# Fitting a minibinder to a four-helix bundle

The target was a four-helix bundle protein from an unclassified Candidatus Omnitrophota bacterium, possibly one domain of a larger chain. Its site spanned helices and adjoining loops, mixing aromatic, polar and charged side chains.

Target sequence: MEYQKYQFDFERLDVYQKALNFTDRIFNITMSFRREIQYSLGDQFRRAALSICNNLAEGSRKAGKGKRQFYNFAFDSARECIPMISLSIKQKQIDNSTEAELRNECVQICNMIYKLRQSVT

Starting 91-residue binder: EKIIEIEFDEDISMKDFLKVFIKILAIFYKYLKESGESEEVVLKRMKKFQDKLVDFFTEFLRSKPDKTKTLRIELPNGLEFVIKFRPKKKD

Modelled complex:
Amino acid sequence: MEYQKYQFDFERLDVYQKALNFTDRIFNITMSFRREIQYSLGDQFRRAALSICNNLAEGSRKAGKGKRQFYNFAFDSARECIPMISLSIKQKQIDNSTEAELRNECVQICNMIYKLRQSVT
Amino acid sequence: EKIIEIEFDEDISMKDFLKVFIKILAIFYKYLKESGESEEVVLKRMKKFQDKLVDFFTEFLRSKPDKTKTLRIELPNGLEFVIKFRPKKKD
């Protein structure tokens, strides 16, 4: 099994590590969501967060237009988390301090992806 | 003939699980690209695989089964991914 000993290039990206930590927080938070929204908002939130990581990983292996495309997908996935954070507090599944922290993390990830895209020609 | 087998214990931390999860997706993409399929087909298969993997892990975490759960995904070139979730031992 080669995957456990292999370090991929995307693992060295600061934004990937930040997105991974954010996704970890989202999974832990959403697994505690009320059962009624677990399979709707919870599932959607987890998938959006994970897509940030996956699209950064896919983009790291490409060049030119392909690289930019996947970094755009990652950027869009990070932005999709914003309304999900808003719904999470509206549904009383997180408190105000958690909402503020998650929004700040999303903004930081967006800014880092924006800078990453600027480096692609 | 080639089988990529990945096994998780229920005790794995969520962060460590996510790290392995992302690596599985990267390996899957690598092998799909080697199959010679178009980028459109590769992306479509990647989405389906990601969805299956998320559903499999989420269901395992929610149901906490007492037996090992196995997900099998076969690639066009005959390569097979076999992913196992092993529950905690019960005393």
């Amino acid at each position: 099994m080669e995957y456990q000993k292999y370090q991929f290039d995307f693992e060295r990206l600061d934004v990937y590590q930040k997105a991974l930590n954010f996704t970890d927080r989202i999974f832990n938070i959403t697994m505690s969501f009320r059962r009624e929204i677990q399979y709707s908002l919870g599932d959607q939130f987890r998938r959006a967060a994970l897509s940030i990581c996956n699209n950064l990983a896919e983009g790291s292996r490409k060049a030119g237009k392909g690289k930019r495309q996947f970094y755009n997908f990652a950027f869009d996935s990070a932005r999709e988390c914003i309304p999900m954070i808003s719904l999470s507090i509206k549904q009383k599944q997180i408190d105000n301090s958690t909402e503020a922290e998650l929004r700040n993390e999303c903004v930081q990830i967006c800014n880092m992806i924006y800078k990453l895209r600027q480096s692609v020609t | 003939e080639k089988i990529i087998e990945i096994e998780f214990d229920e005790d794995i931390s969520m962060k460590d699980f996510l790290k392995v999860f992302i690596k599985i997706l990267a390996i899957f993409y690598k092998y799909l690209k080697e199959s010679g399929e178009s980028e459109e087909v590769v992306l479509k298969r990647m989405k389906k695989f990601q969805d299956k993997l998320v559903d499999f892990f989420t269901e395992f975490l929610r149901s906490k089964p007492d037996k090992t759960k196995t997900l099998r995904i076969e690639l066009p070139n005959g390569l097979e991914f076999v992913i196992k979730f092993r529950p905690k031992k019960k005393d």

All structures and outcomes were computed, by comparing modelled interfaces, and none was measured. Each variant carried replacements in the binder and was judged against the template, the best design up to that point.

## 1. Binder position 5

Glutamate 5 to alanine, in the first strand, gave weaker predicted binding than the starting template. Neither design settled convincingly on the target, so contacts could not explain the difference. The template stayed.

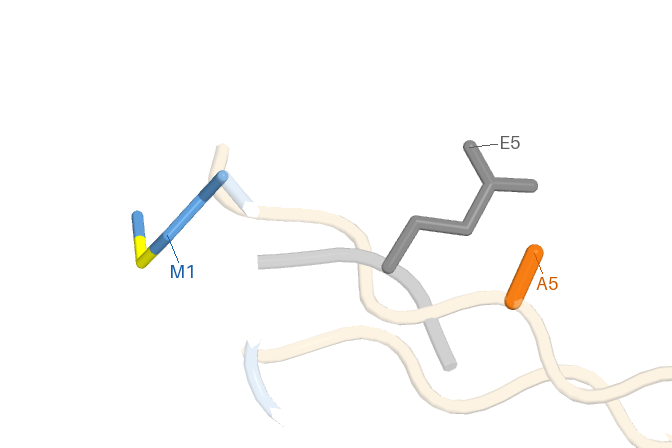
Glutamate 5 to alanine near target Met1, with the old side chain gray, the new one orange and target residues blue. The close-ups each come from a single predicted structure, whose polar contacts are dashed; the discussion ignores those that don't recur across predictions.

## 2. Binder positions 23 and 62

Checked in silico, lysine 23 to phenylalanine with arginine 62 to leucine made little difference. The pair removed a positive charge from each helix, but the binder's placement remained uncertain. Neither replacement was kept.

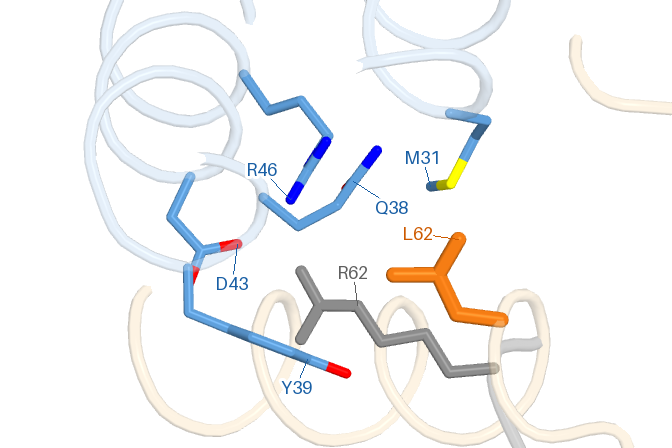
Arginine 62 to leucine, with target Met31, Gln38 and Tyr39.

## 3. Binder positions 7, 18 and 21

Glutamate 7 to tyrosine, leucine 18 to methionine and phenylalanine 21 to isoleucine were together expected to weaken binding. With no reliable complex to inspect, the loss could not be assigned, and all three were dropped.

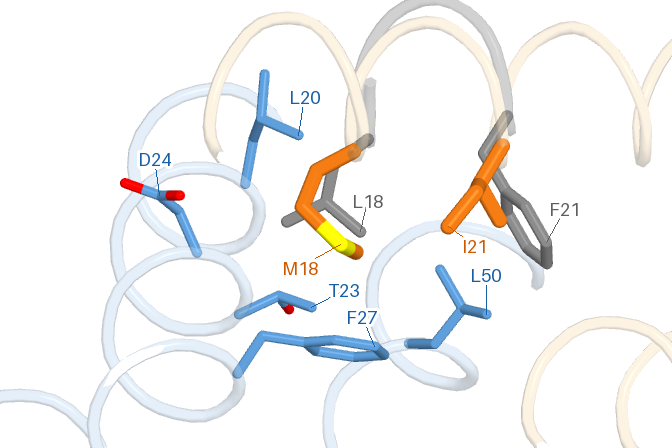
Leucine 18 to methionine and phenylalanine 21 to isoleucine, with target Leu20, Phe27 and Leu50.

## 4. Binder position 62

Arginine 62 to leucine alone gave stronger predicted binding and became the template. A well-defined complex now emerged, with Leu62 in the second helix resting against target Met31, Gln38 and Tyr39. An uncharged, nonpolar side chain probably suited the methionine and aromatic ring better. By comparison, the replacement of Lys23 in variant 2 appeared to have cancelled this benefit.

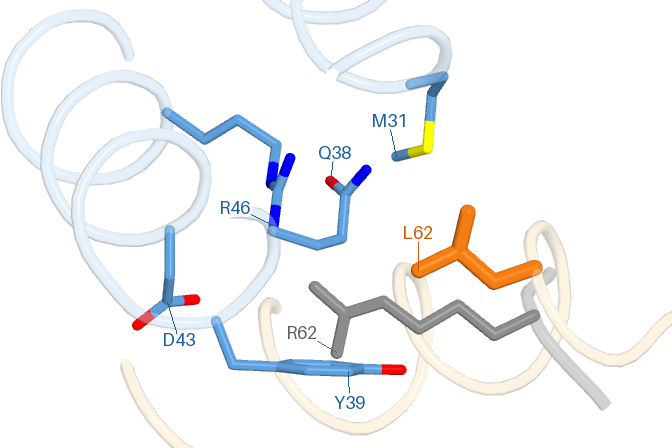
Arginine 62 to leucine, beside target Met31, Gln38 and Tyr39.

## 5. Binder position 14

In the model, methionine 14 to tryptophan looked like a large setback. Met14, in the first helix, had lain against target Asp24, Phe27 and Asn28, whereas the variant had no dependable placement. A rigid double ring may not have fitted where flexible methionine did. It was discarded.

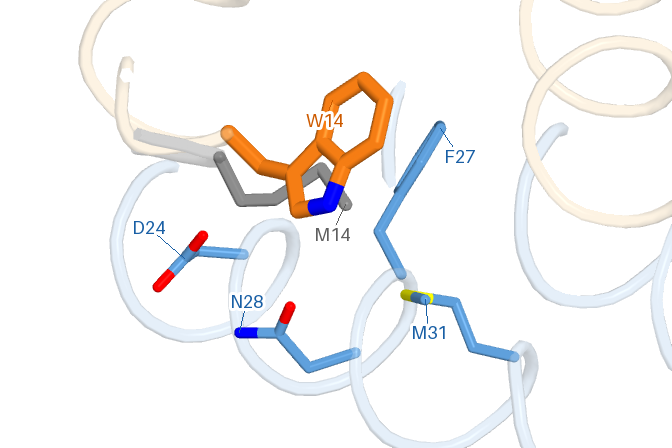
Methionine 14 to tryptophan, with target Asp24, Phe27 and Asn28.

## 6. Binder positions 21 and 51

Phenylalanine 21 to tryptophan with aspartate 51 to glutamine was expected to weaken binding greatly, and was rejected. Phe21 had contacted target Leu50, and Asp51 had formed a salt bridge with target Arg47. The complex became uncertain, and added bulk, lost charge or both could have been responsible.

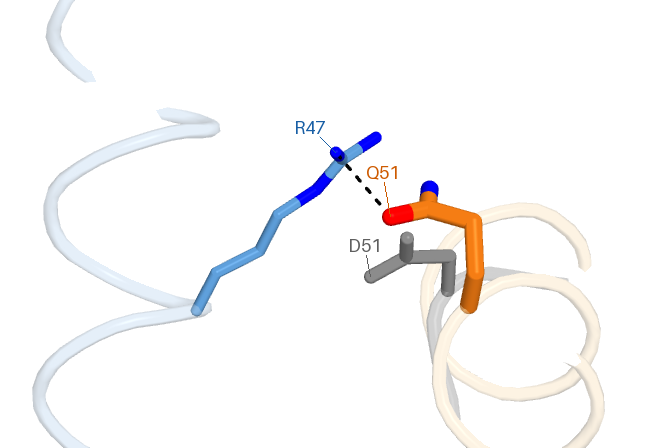
Aspartate 51 to glutamine, with target Arg47.

## 7. Binder position 55

Aspartate 55 to tryptophan was predicted to be equivalent to the template, which stayed. Asp55, in the second helix, had paired with target Arg47 but sat near the like-charged target Asp43. Tryptophan gave up both attraction and repulsion and leaned on target Tyr39. Elsewhere, binder Ala26 left target Phe8, and binder Lys47 approached the positive target Arg47. Gains and losses apparently balanced.

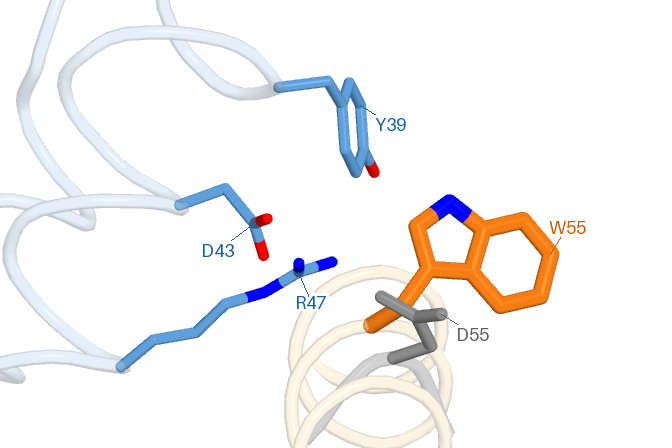
Aspartate 55 to tryptophan, with target Tyr39, Asp43 and Arg47.

## 8. Binder position 15

Tested computationally, lysine 15 to glycine looked like a step backward. Lys15 had hydrogen-bonded to target Asn21, and met target Asp24 through packing and a backbone hydrogen bond. The variant could not be placed reliably, perhaps because glycine removed the side chain and loosened the first helix. Lysine was retained.

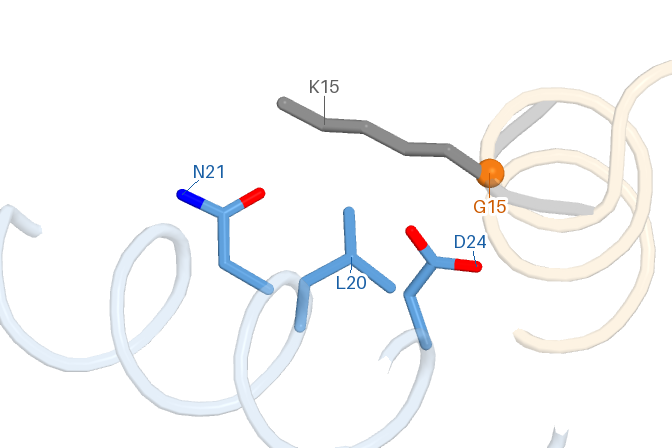
Lysine 15 to glycine, with target Leu20, Asn21 and Asp24.

## 9. Binder position 29

Tyrosine 29 to asparagine was expected to leave binding essentially unchanged, and was not adopted. Tyr29, in the first helix, had rested on target Glu58 and Lys62, hydrogen-bonding to the latter. Asparagine hydrogen-bonded to Glu58 instead, suggesting that this charged patch did not require a ring.

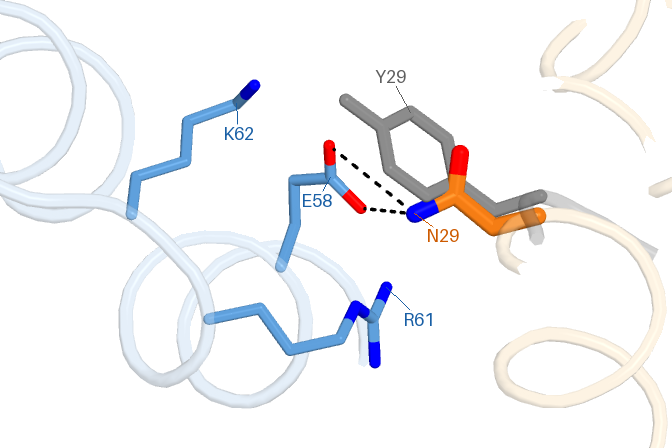
Tyrosine 29 to asparagine, with target Glu58, Arg61 and Lys62.

## 10. Binder position 58

Threonine 58 to tyrosine gave weaker predicted binding than the template. Thr58, in the second helix, had only grazed target Met31, Tyr39 and Arg46, yet enlarging it left no convincing complex. Light contact apparently did not mean room for a ring, and threonine stayed.

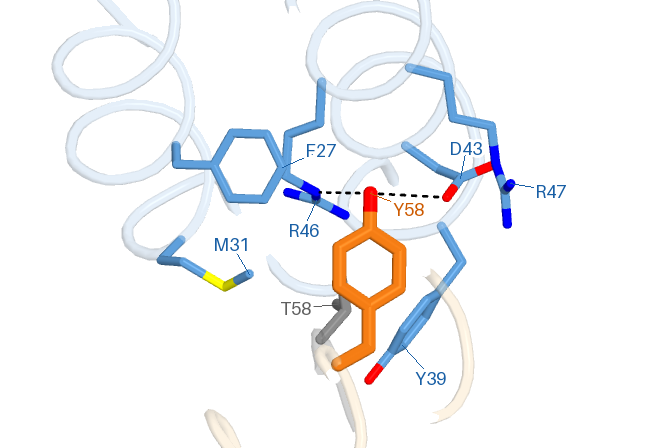
Threonine 58 to tyrosine, with target Met31, Tyr39 and Arg46.

## 11. Binder position 26

Checked in silico, alanine 26 to valine looked like an improvement and was carried forward. Ala26, in the first helix, had touched target Phe8, while valine reached Phe10. Binder Tyr29 and Leu43 also gained contacts with target Phe70 and Phe73, respectively. This nonpolar packing seemingly outweighed lost polar links from binder Glu39, Gln50 and Asp55, and the closer approach of binder Lys47 to target Arg47.

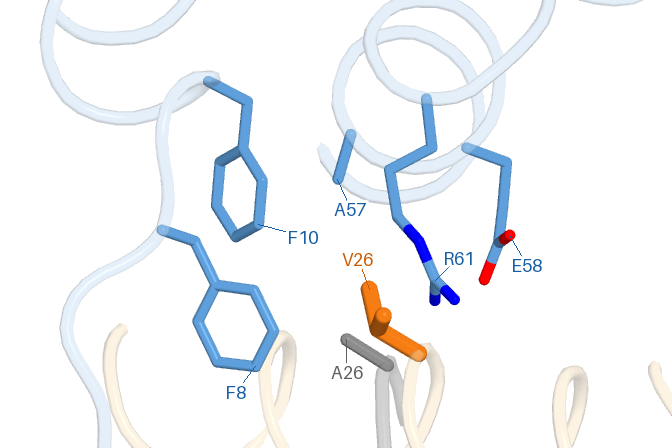
Alanine 26 to valine, with target Phe8, Phe10 and Arg61.

## 12. Binder positions 7 and 55

Glutamate 7 to aspartate with aspartate 55 to arginine was expected to strengthen binding, and both entered the template. Position 7 merely brushed the target, at Met1 before and Gln4 after. Arg55 turned the repulsion from target Asp43 into a salt bridge and lay against target Tyr39, though near the like-charged target Arg47. Binder Thr58 gained target Arg46, while Leu62 lost target Tyr39. The salt bridge, which tryptophan could not offer, was a plausible cause, but neither replacement was tested alone.

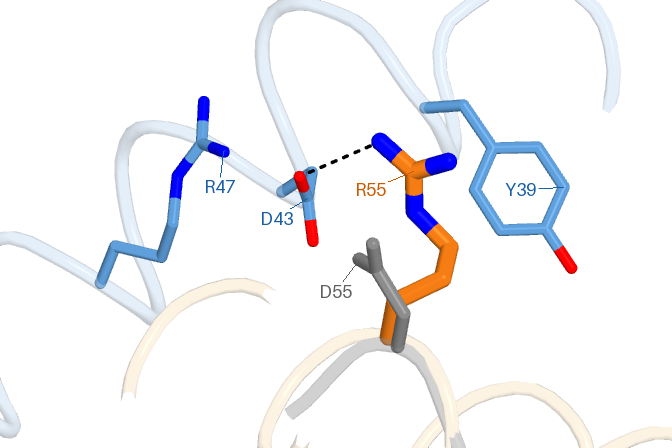
Aspartate 55 to arginine, with target Tyr39, Asp43 and Arg47.

## 13. Binder positions 26 and 51

Valine 26 to glutamate with aspartate 51 to histidine gave weaker predicted binding, so the template stood. Val26 had nestled against target Phe8, Phe10 and Arg61. Glutamate paired with Arg61 but abandoned the rings and approached the negative target Glu58. His51 traded the salt bridge to target Arg47 for hydrogen bonds to that residue and target Asp43. Binder Lys23 also lost its links to target Glu11 and the Tyr6 backbone. Either replacement could have caused the decline.

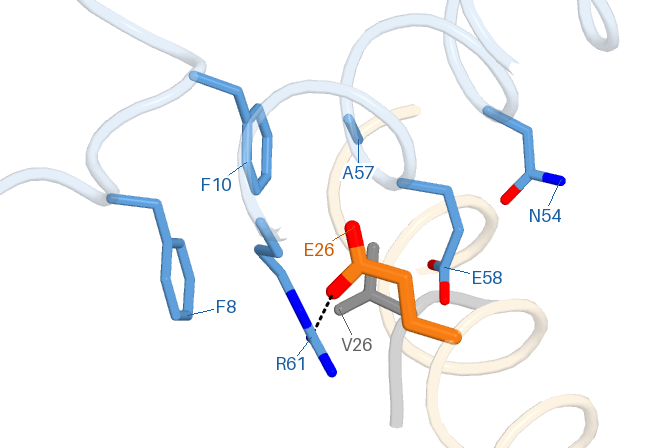
Valine 26 to glutamate, with target Phe8, Phe10, Glu58 and Arg61.

## 14. Binder position 18

In the model, leucine 18 to methionine looked like a loss and was set aside. Both side chains reached from the first helix to target Thr23 and Phe27, but methionine exchanged target Asp24 for Leu20. Branched leucine may have fitted more snugly, although the contacts alone did not settle this.

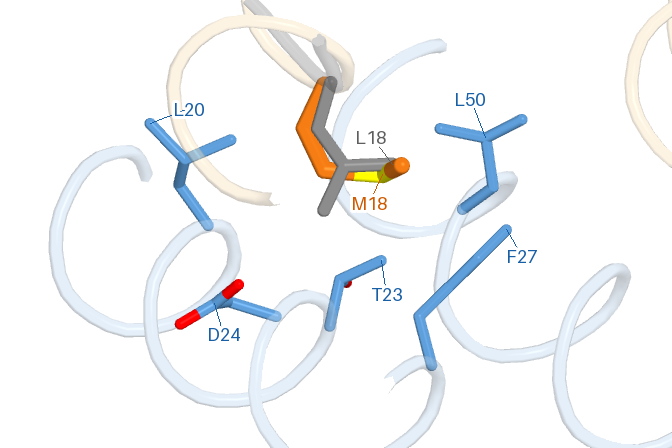
Leucine 18 to methionine, with target Leu20, Thr23, Asp24 and Phe27.

## 15. Binder position 43

Leucine 43 to asparagine was expected to weaken binding. Leu43, in the second helix, had packed against target Phe70 and Phe73, which asparagine scarcely reached. A polar amide was probably a poor cover for two phenyl rings, and leucine remained.

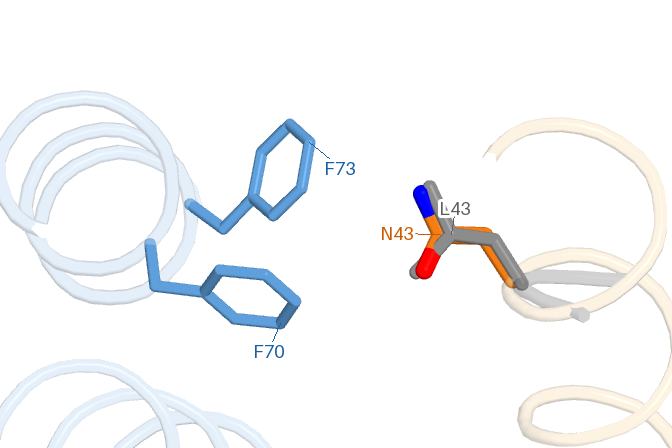
Leucine 43 to asparagine, with target Phe70 and Phe73.

## 16. Binder positions 22, 33 and 70

Isoleucine 22 to valine, lysine 33 to glutamate and threonine 70 to valine together gave stronger predicted binding and formed the new template. Val22 kept target Phe10 and Tyr16 but released Leu50 and Cys53. Lys33 had faced the like-charged target Lys62, whereas Glu33 formed salt bridges with both it and target Arg61. Position 70, in the second strand, made no lasting contact either way, and binder Val54 gained target Phe27. The charge reversal was an appealing explanation, but it was not isolated.

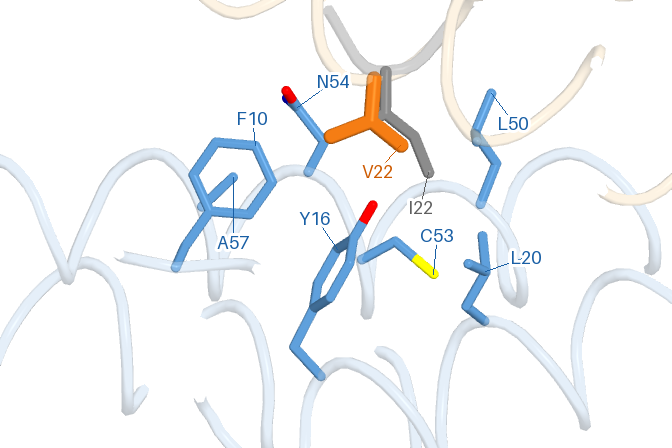
Isoleucine 22 to valine, with target Phe10, Tyr16, Leu50 and Cys53.

## 17. Binder position 29

Tested computationally, tyrosine 29 to arginine made no appreciable difference and was not kept. Like tyrosine, arginine contacted target Glu58 and Phe70. It added a salt bridge to Glu58, but brought positive charge near target Arg61 and Lys62, while binder Glu33 came close to target Glu58. Attraction and repulsion probably offset each other.

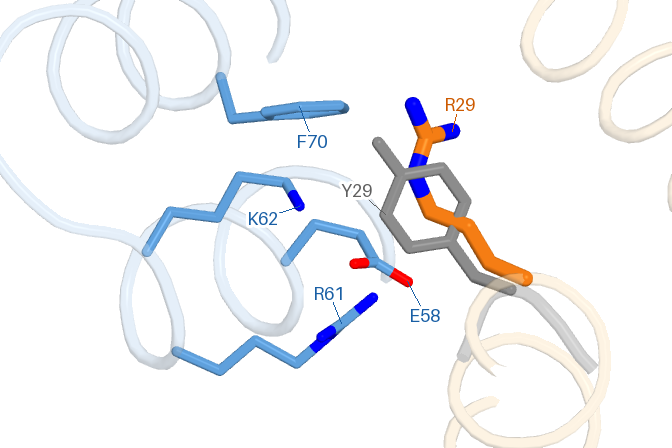
Tyrosine 29 to arginine, with target Glu58, Arg61, Lys62 and Phe70.

## What the predictions favored

Variant 16 was the best design, with a confidently modelled interface and far stronger predicted binding than the start. Its replacements had installed Asp7, Val22, Val26, Glu33, Arg55, Leu62 and Val70.

Final binder: EKIIEIDFDEDISMKDFLKVFVKILVIFYKYLEESGESEEVVLKRMKKFQDKLVRFFTEFLLSKPDKTKVLRIELPNGLEFVIKFRPKKKD

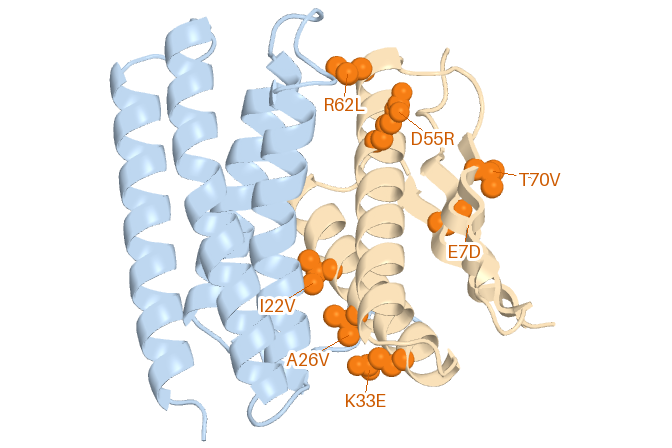
The final complex, with the target pale blue, the binder pale orange and side chains differing from the start as orange spheres.

The predictions favored moderately sized nonpolar side chains on the two binder helices. Leu62 against target Met31, Val26 against target Phe8 and Phe10, and Leu43 against target Phe70 and Phe73 were each supported by a single replacement, as were Met14 and Leu18 around target Phe27. Val22 added packing on target Phe10 and Tyr16.

Among polar contacts, the models favored keeping Lys15 by target Asn21 and, on less direct evidence, Lys23 by target Glu11, Asp51 by target Arg47, and Glu33 by target Arg61 and Lys62. Arg55 was less certain, since its salt bridge to target Asp43 was not evident in the final model. Position 29 tolerated tyrosine, asparagine or arginine.

The predictions argued against large rings at binder positions 14 and 58, glycine at 15, methionine at 18, a polar amide at 43, arginine at 62 and, more tentatively, a negative charge at 26.